A minibinder against an archaeal nicotinamidase

The target is the nicotinamidase of a Candidatus Woesearchaeota archaeon: MKDVIFFDVDTQYDFMRKDGKLYVPNAEKIIPNLKKITQFAKKKNVSVIASADNHKMSDWEIASKTFPPHCMAGTKGQKKIPETVLSNITIVPNRKLNNKKIKQLKQKNRLLIEKQKYNALSNPNLKSILKGTKKAYIYGVATDYCVKAAVLGLRNMGIDTYAIKDAIKPVFKKNEKKDLALFRKKGAKFLTTSQLLKKKEL

The starting design is a 73-residue minibinder: GLEELAKEFDKASSKADTAEEMRAVVGRYLGRVGSVDKMMRLLKKVFSPGEVRTIVKIMAWDDNFPEFRKYAN

The predicted pose of the binder on its target:
């Protein structure tokens, strides 16, 4: 497994665009930074793990009326926005894979982690894939939900974790200050996109 | 008045950590103000237009809060 990863959280059409099914307010404003980070990962050959909601109508969150249909499998809304798309991405389905497959996945530089919950670690393979990872740079949406779950989850695994503060957005602005404070309390660090792109060693 | 209620609602909604908790807070204040039109004014006092749109979509999907459907897309 790579020592350093970029962790792209849920940069999907339904969250990122105003006409998306579950739009994150102001998410489109970070898209220029998301594009820069993605292009940097390609140029420097940085390992990228992306998470993506992948829903069907029978999923508990939809069927229970907890959330409206969003990021539905096979729809444009479920797909990543063009600015964060990566070629040769390998889909990691939300079902337990055997150890041989996990070893193969850990050698890949481009993984897409499918999930149906806030927490990408709800995918039963992700913890094993992340074993041995030392450092992670997290960006995407939403600061107060899926990004929060990712930051706290990776810190709980002892991974040196950075959130890219101008490449994340909350669903609710009022949650931002308290959640960033919580990230810091749990040992996460912050960078801007510019600071990330200027680092000589990740 | 509306301003005092908005401060109370702002504080209550700040404690909501999940979508379920946010729906519960919004539903509680809908019950207190008695109409979805009044609740929309309260939401707009506390949340930005984009945030209000997101809340309305979440509420309108819930069969317990059909009043919001006239404000959803």

The site is built mostly from loops. The target offers hydrophobic surface at Leu22, Phe67, Pro68, Pro69 and Phe172, along with accessible backbone groups and the charged side chains of Lys65, Lys174 and Lys178. The binder meets it with helices 1, 2 and 4 and nearby loops. Nothing here is measured experimentally: the structures and the effects on binding are all computational predictions. Each candidate is made from, and compared with, the best design so far, called the parent.

1. The binder bearing glycine in place of Ser14 and methionine in place of Glu20 is predicted to engage the target about as tightly as the parent does. Position 14, in helix 1, hydrogen-bonds to target Lys178 through its backbone, which glycine can still do. In helix 2, methionine rests against target Thr66 as glutamate does. Neither mutation is kept.

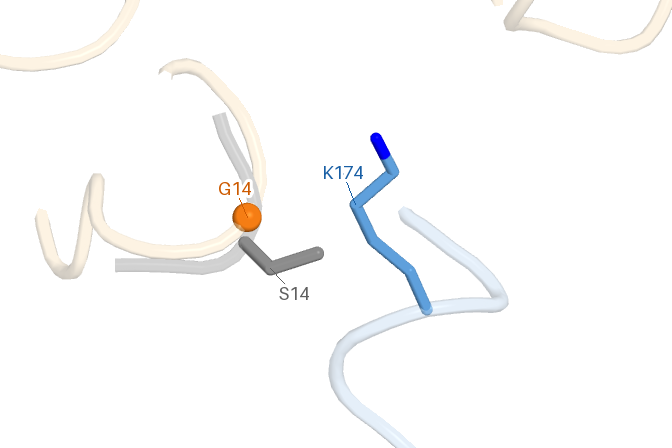
Glycine in place of Ser14, near target Lys174, with the old side chain in gray, the new in orange and target residues in blue. These views use one predicted model apiece and draw its polar contacts as dashes; the text goes by what most predictions agree on, which may be fewer bonds.

2. What glutamate in place of Gly50 does, basically, is boost predicted binding. The glycine, in helix 4, only grazes target Pro25, whereas glutamate lies against both Tyr23 and Pro25. No salt bridge appears, so the gain plausibly comes from added packing, perhaps helped by glutamate's greater helix propensity. This candidate becomes the parent.

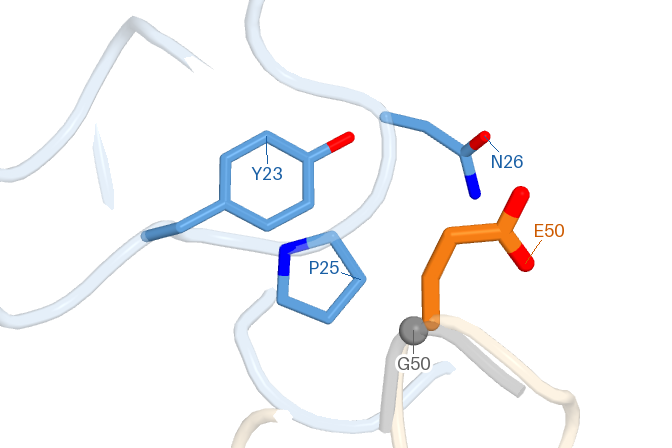
Glutamate in place of Gly50, with target Tyr23, Pro25 and Asn26.

3. The computed verdict on glutamine in place of Arg23 and asparagine in place of Asp62 is improved binding. In this parent, the helix 2 arginine leans on target Thr66 and hydrogen-bonds to the backbone of Lys65. Glutamine preserves that and also bonds to the Thr66 backbone, as suits an amide that can both donate and accept. Binder loop position 62 just brushes target Lys65 either way. Glutamine makes the more visible change, but the credit cannot be divided, and both mutations carry forward.

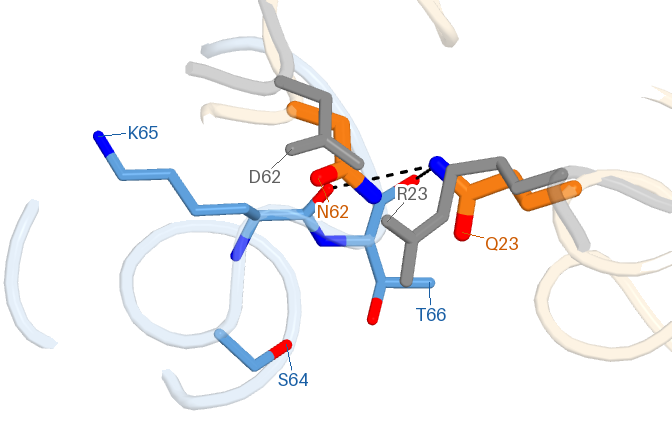
Glutamine in place of Arg23 and asparagine in place of Asp62, with target Ser64, Lys65 and Thr66.

4. What aspartate in place of Glu51 and tyrosine in place of Trp61 do to modelled binding is weaken it greatly. Both sit in helix 4. The tryptophan spans target Met57, Ile62, Lys65 and Phe67 through Pro69, hydrogen-bonding to the backbone of Ile62 and Phe67. The smaller tyrosine loses those bonds and the packing against Met57 and Ile62. Aspartate leaves target Pro25 for added contact with Lys173 and Lys174, and binder Asp17 loses its salt bridge to target Lys178. Removing the indole is a likely cause, though not an isolated one. The parent stays.

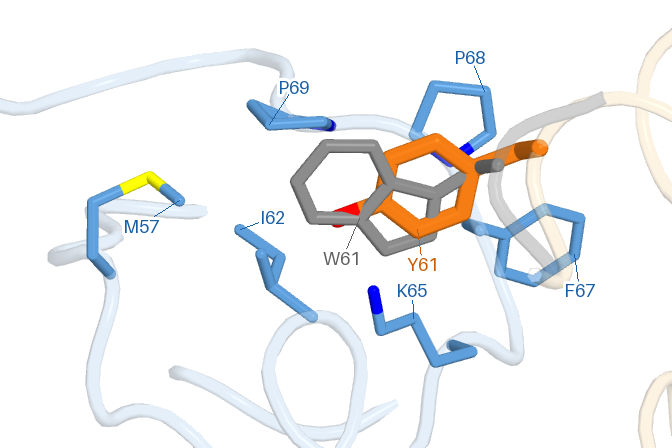
Tyrosine in place of Trp61, with target Met57, Ile62, Lys65, Phe67, Pro68 and Pro69.

5. With tryptophan in place of Asp10 and leucine in place of Met22, the complex shows impaired predicted binding. Asp10, in helix 1, holds target Lys174 by a salt bridge and a hydrogen bond from its own backbone; tryptophan merely lies against the lysine. Leucine, in helix 2, retains methionine's contact with target Phe172. The lost charge pair is the readier explanation, although leucine may contribute. Both are dropped.

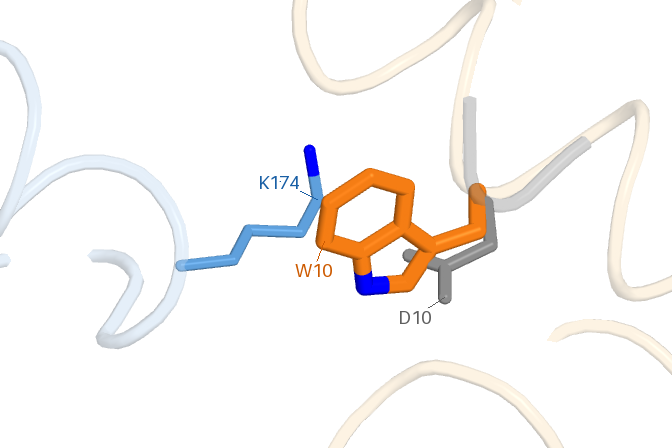
Tryptophan in place of Asp10, with target Lys174.

6. The binder bearing leucine in place of both Asp17 and Lys57 is expected to engage the target far less tightly than the parent does. Loop residue Asp17 pairs with target Lys178, and Lys57, in helix 4, hydrogen-bonds to the backbone of target Gly20. A leucine side chain can do neither, and each makes only glancing contacts. Binder Asp10 and Gln23 also lose hydrogen bonding, and new packing along helix 4 apparently cannot compensate. The parent is retained.

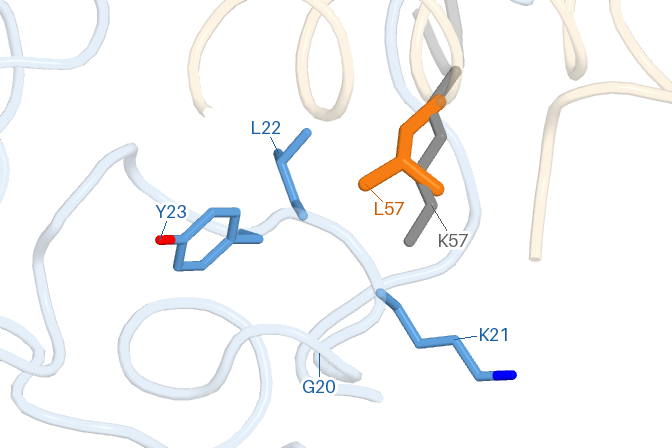
Leucine in place of Lys57, with target Gly20, Lys21, Leu22 and Tyr23.

7. What phenylalanine in place of Thr54 does, in the prediction, is boost binding. The threonine, in helix 4, hydrogen-bonds to the backbone of target Tyr23. Phenylalanine gives that up and settles against target Leu22, Val171 and Phe172, suggesting that covering this hydrophobic patch is worth more than the polar contact. Nearby, binder Lys57 gains a bond to the backbone of target Lys21, while binder Ile58 comes off target Leu22. This candidate is the new parent.

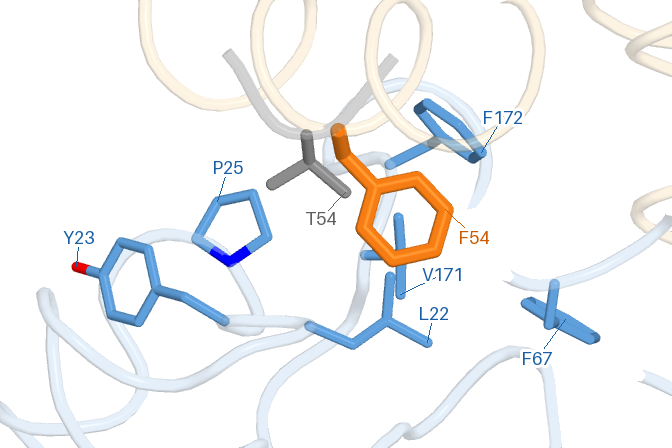
Phenylalanine in place of Thr54, with target residues including Leu22, Tyr23, Val171 and Phe172.

8. The verdict on methionine in place of Lys15 is essentially unchanged predicted binding. Either side chain at this helix 1 position scarcely reaches target Lys178, so there seems little to gain or lose. Neighbouring binder Ser14 trades its hydrogen bond to target Lys174 for packing. The mutation is not kept.

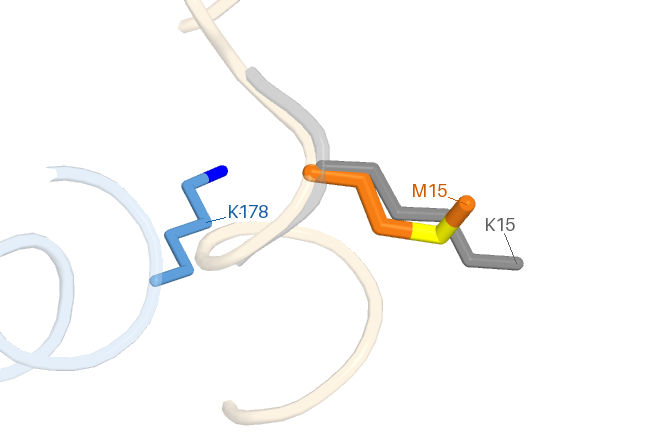
Methionine in place of Lys15, with target Lys178.

9. What lysine in place of Arg53 and tryptophan in place of Phe54 do to computed binding is strengthen it. In helix 4, tryptophan keeps phenylalanine's contacts with target Leu22, Val171 and Phe172 and extends to Phe67. Arginine only skims target Tyr23, and lysine has no lasting contact. The larger ring, bridging separate target loops, is the probable source of the gain, though it is not tested alone. Both mutations pass into the parent.

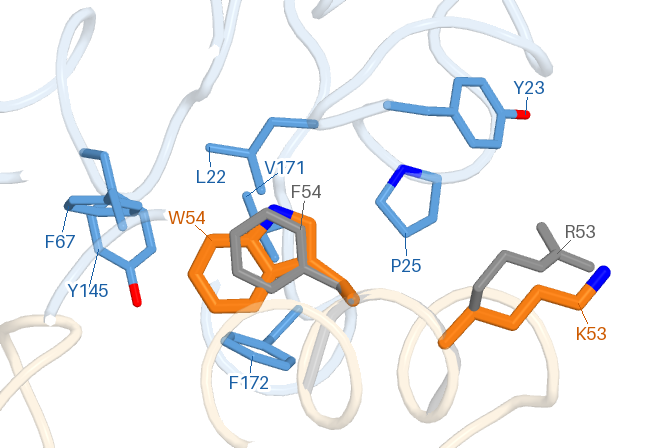
Tryptophan in place of Phe54 and lysine in place of Arg53, with target residues including Leu22, Phe67, Val171 and Phe172.

10. With glutamate in place of Asn62, the modelled complex shows impaired binding. This loop position goes from a faint touch on target Lys65 to no persistent contact. Binder Asp63 stops packing against that lysine, while binder Glu20 and Asn64 gain hydrogen bonds to target Thr66 and the Lys65 backbone, respectively. These mixed changes do not clearly explain the loss. Asparagine stays.

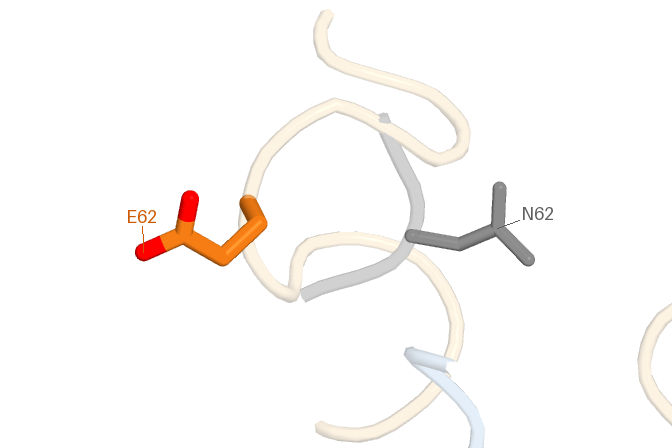
Glutamate in place of Asn62, with the old binder laid onto the new pose and no target residue near enough to draw.

11. The binder bearing tyrosine in place of Ser14 is predicted to hold the target about as tightly as the parent does. The ring lies against target Lys174 and Lys178, replacing serine's hydrogen bond to Lys174, while the bond from the helix 1 backbone to Lys178 persists. The exchange appears to be even, and serine remains.

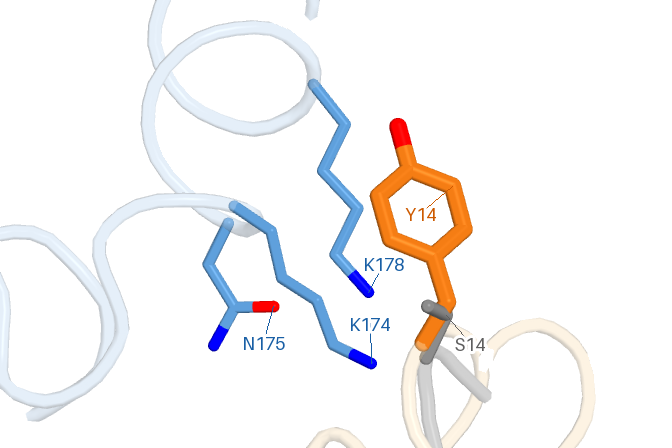
Tyrosine in place of Ser14, with target Lys174, Asn175 and Lys178.

12. What glutamine in place of Asp10 and methionine in place of Trp54 do, basically, is reduce predicted binding sharply. Neutral glutamine cannot form the salt bridge and hardly meets target Lys174, which also loses its hydrogen bonds with binder positions 10, 13 and 14. In helix 4, methionine still reaches target Leu22 and Val171 but not the rings of Phe67 and Phe172. Separate parts of the interface suffer at once, so the share of each is unknown. Neither mutation survives.

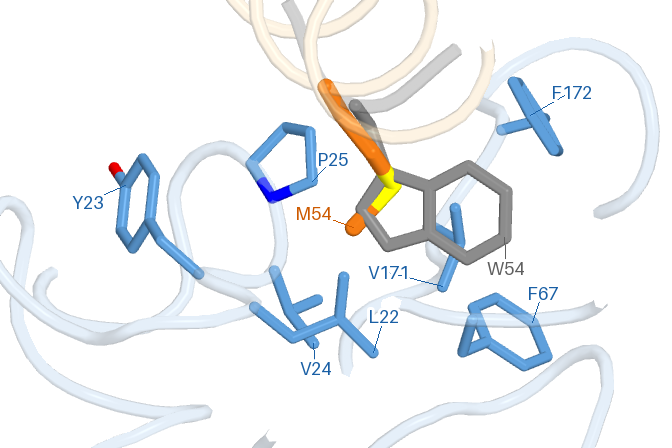
Methionine in place of Trp54, with target residues including Leu22, Phe67, Val171 and Phe172.

13. The computed verdict on glutamate in place of Asp63 is roughly unchanged binding. The loop aspartate sits against target Lys65 and forms a salt bridge with it, while the longer glutamate makes only marginal contact. This particular bridge therefore seems to contribute little, although both residues leave a negative charge nearby. The parent stands.

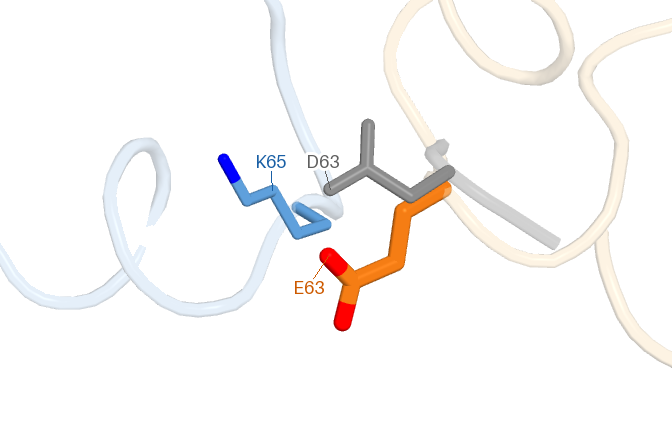
Glutamate in place of Asp63, with target Lys65.

14. What glutamine in place of Glu20 and tyrosine in place of Phe47 do to predicted binding is leave it much as it is. Glutamine, in helix 2, keeps the packing against target Trp60 and Thr66, and the loop tyrosine keeps that against target Phe172 and Lys174, as their similar shapes would allow. Binder positions 10, 13 and 14 lose hydrogen bonds to target Lys174, but Asp10 retains its salt bridge, hinting that the charge pair matters more. Neither mutation is adopted.

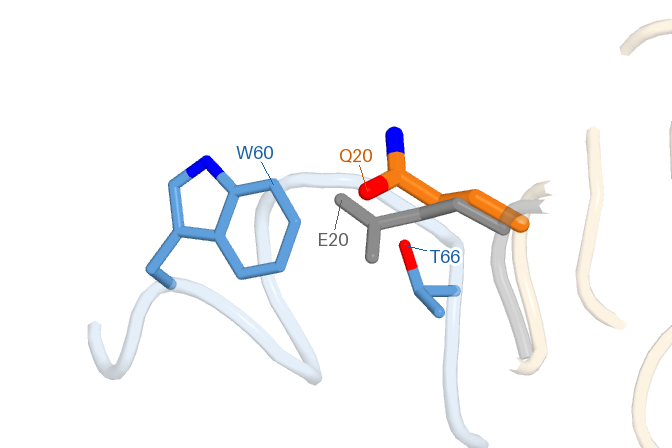
Glutamine in place of Glu20, with target Trp60 and Thr66.

15. With leucine in place of Phe9, the complex shows about the same computed binding. The helix 1 phenylalanine has no consistent contact with the target, and leucine only flickers against target Lys174. A swap between hydrophobic residues at the margin appears to be tolerated, and the parent is unchanged.

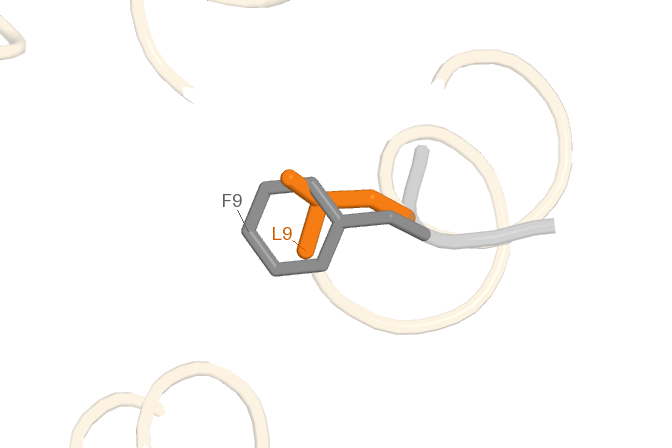
Leucine in place of Phe9, with no target residue close enough to draw.

16. The binder bearing methionine in place of Thr18 is predicted to engage the target far less tightly than the parent does. The loop threonine rests on target Tyr118, whereas the longer methionine goes to target Tyr145 and Phe172. Binder Asp10 and Ser13 lose their bonds to target Lys174, including the salt bridge, and hydrogen-bond instead to target Lys178 and Asn175, respectively. This suggests that accommodating methionine shifts helix 1 along the target. The mutation is discarded.

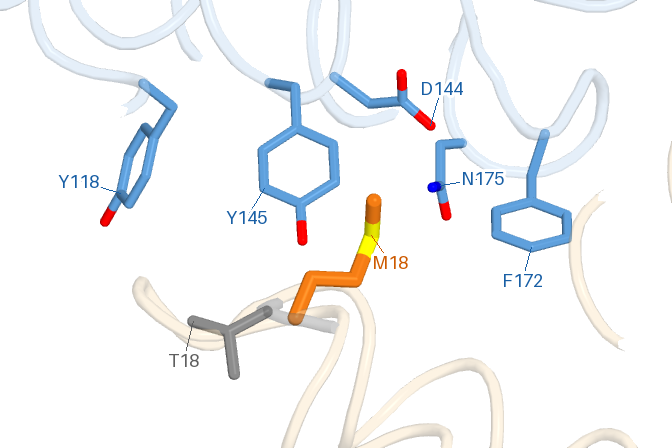
Methionine in place of Thr18, with target Tyr118, Asp144, Tyr145, Phe172 and Asn175.

The best design overall is candidate 9: GLEELAKEFDKASSKADTAEEMQAVVGRYLGRVGSVDKMMRLLKKVFSPEEVKWIVKIMAWNDNFPEFRKYAN

It differs from the start by Gln23, Glu50, Lys53, Trp54 and Asn62. It is predicted to bind far better than the starting design, and its interface is modelled with confidence.

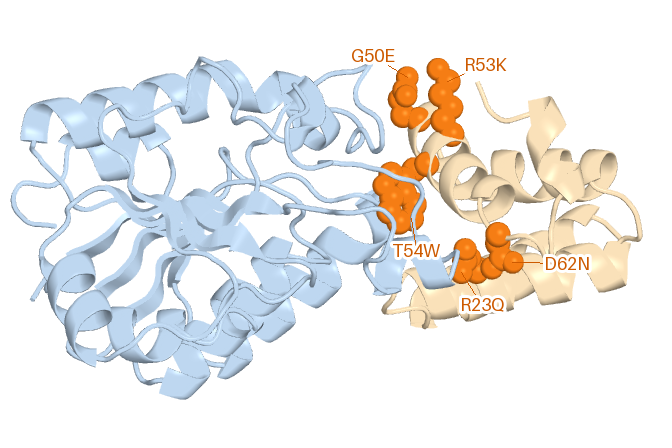
The final complex, with the target in pale blue, the binder in pale orange and side chains that differ from the start as orange spheres.

The predictions favor large aromatic side chains on helix 4: Trp54 across target Leu22, Phe67, Val171 and Phe172, and Trp61 against the target surface formed by Met57, Ile62 and Lys65 to Pro69. They also favor a side chain at position 50 long enough to reach target Tyr23 and Pro25. Around this core, the preferred design has binder Gln23, Glu51 and Lys57 hydrogen-bonding to target backbone, an acid at position 10 paired with target Lys174, and a compact threonine at position 18 against target Tyr118.

The clearest things to avoid, each tested alone, are methionine at binder position 18 and glutamate at 62. Paired mutations also argue, less directly, against shrinking either tryptophan, shortening Glu51, neutralizing Asp10, or making Asp17 and Lys57 hydrophobic. Binder positions 9, 14, 15, 20, 47 and 63 accept the substitutions tried with little predicted effect.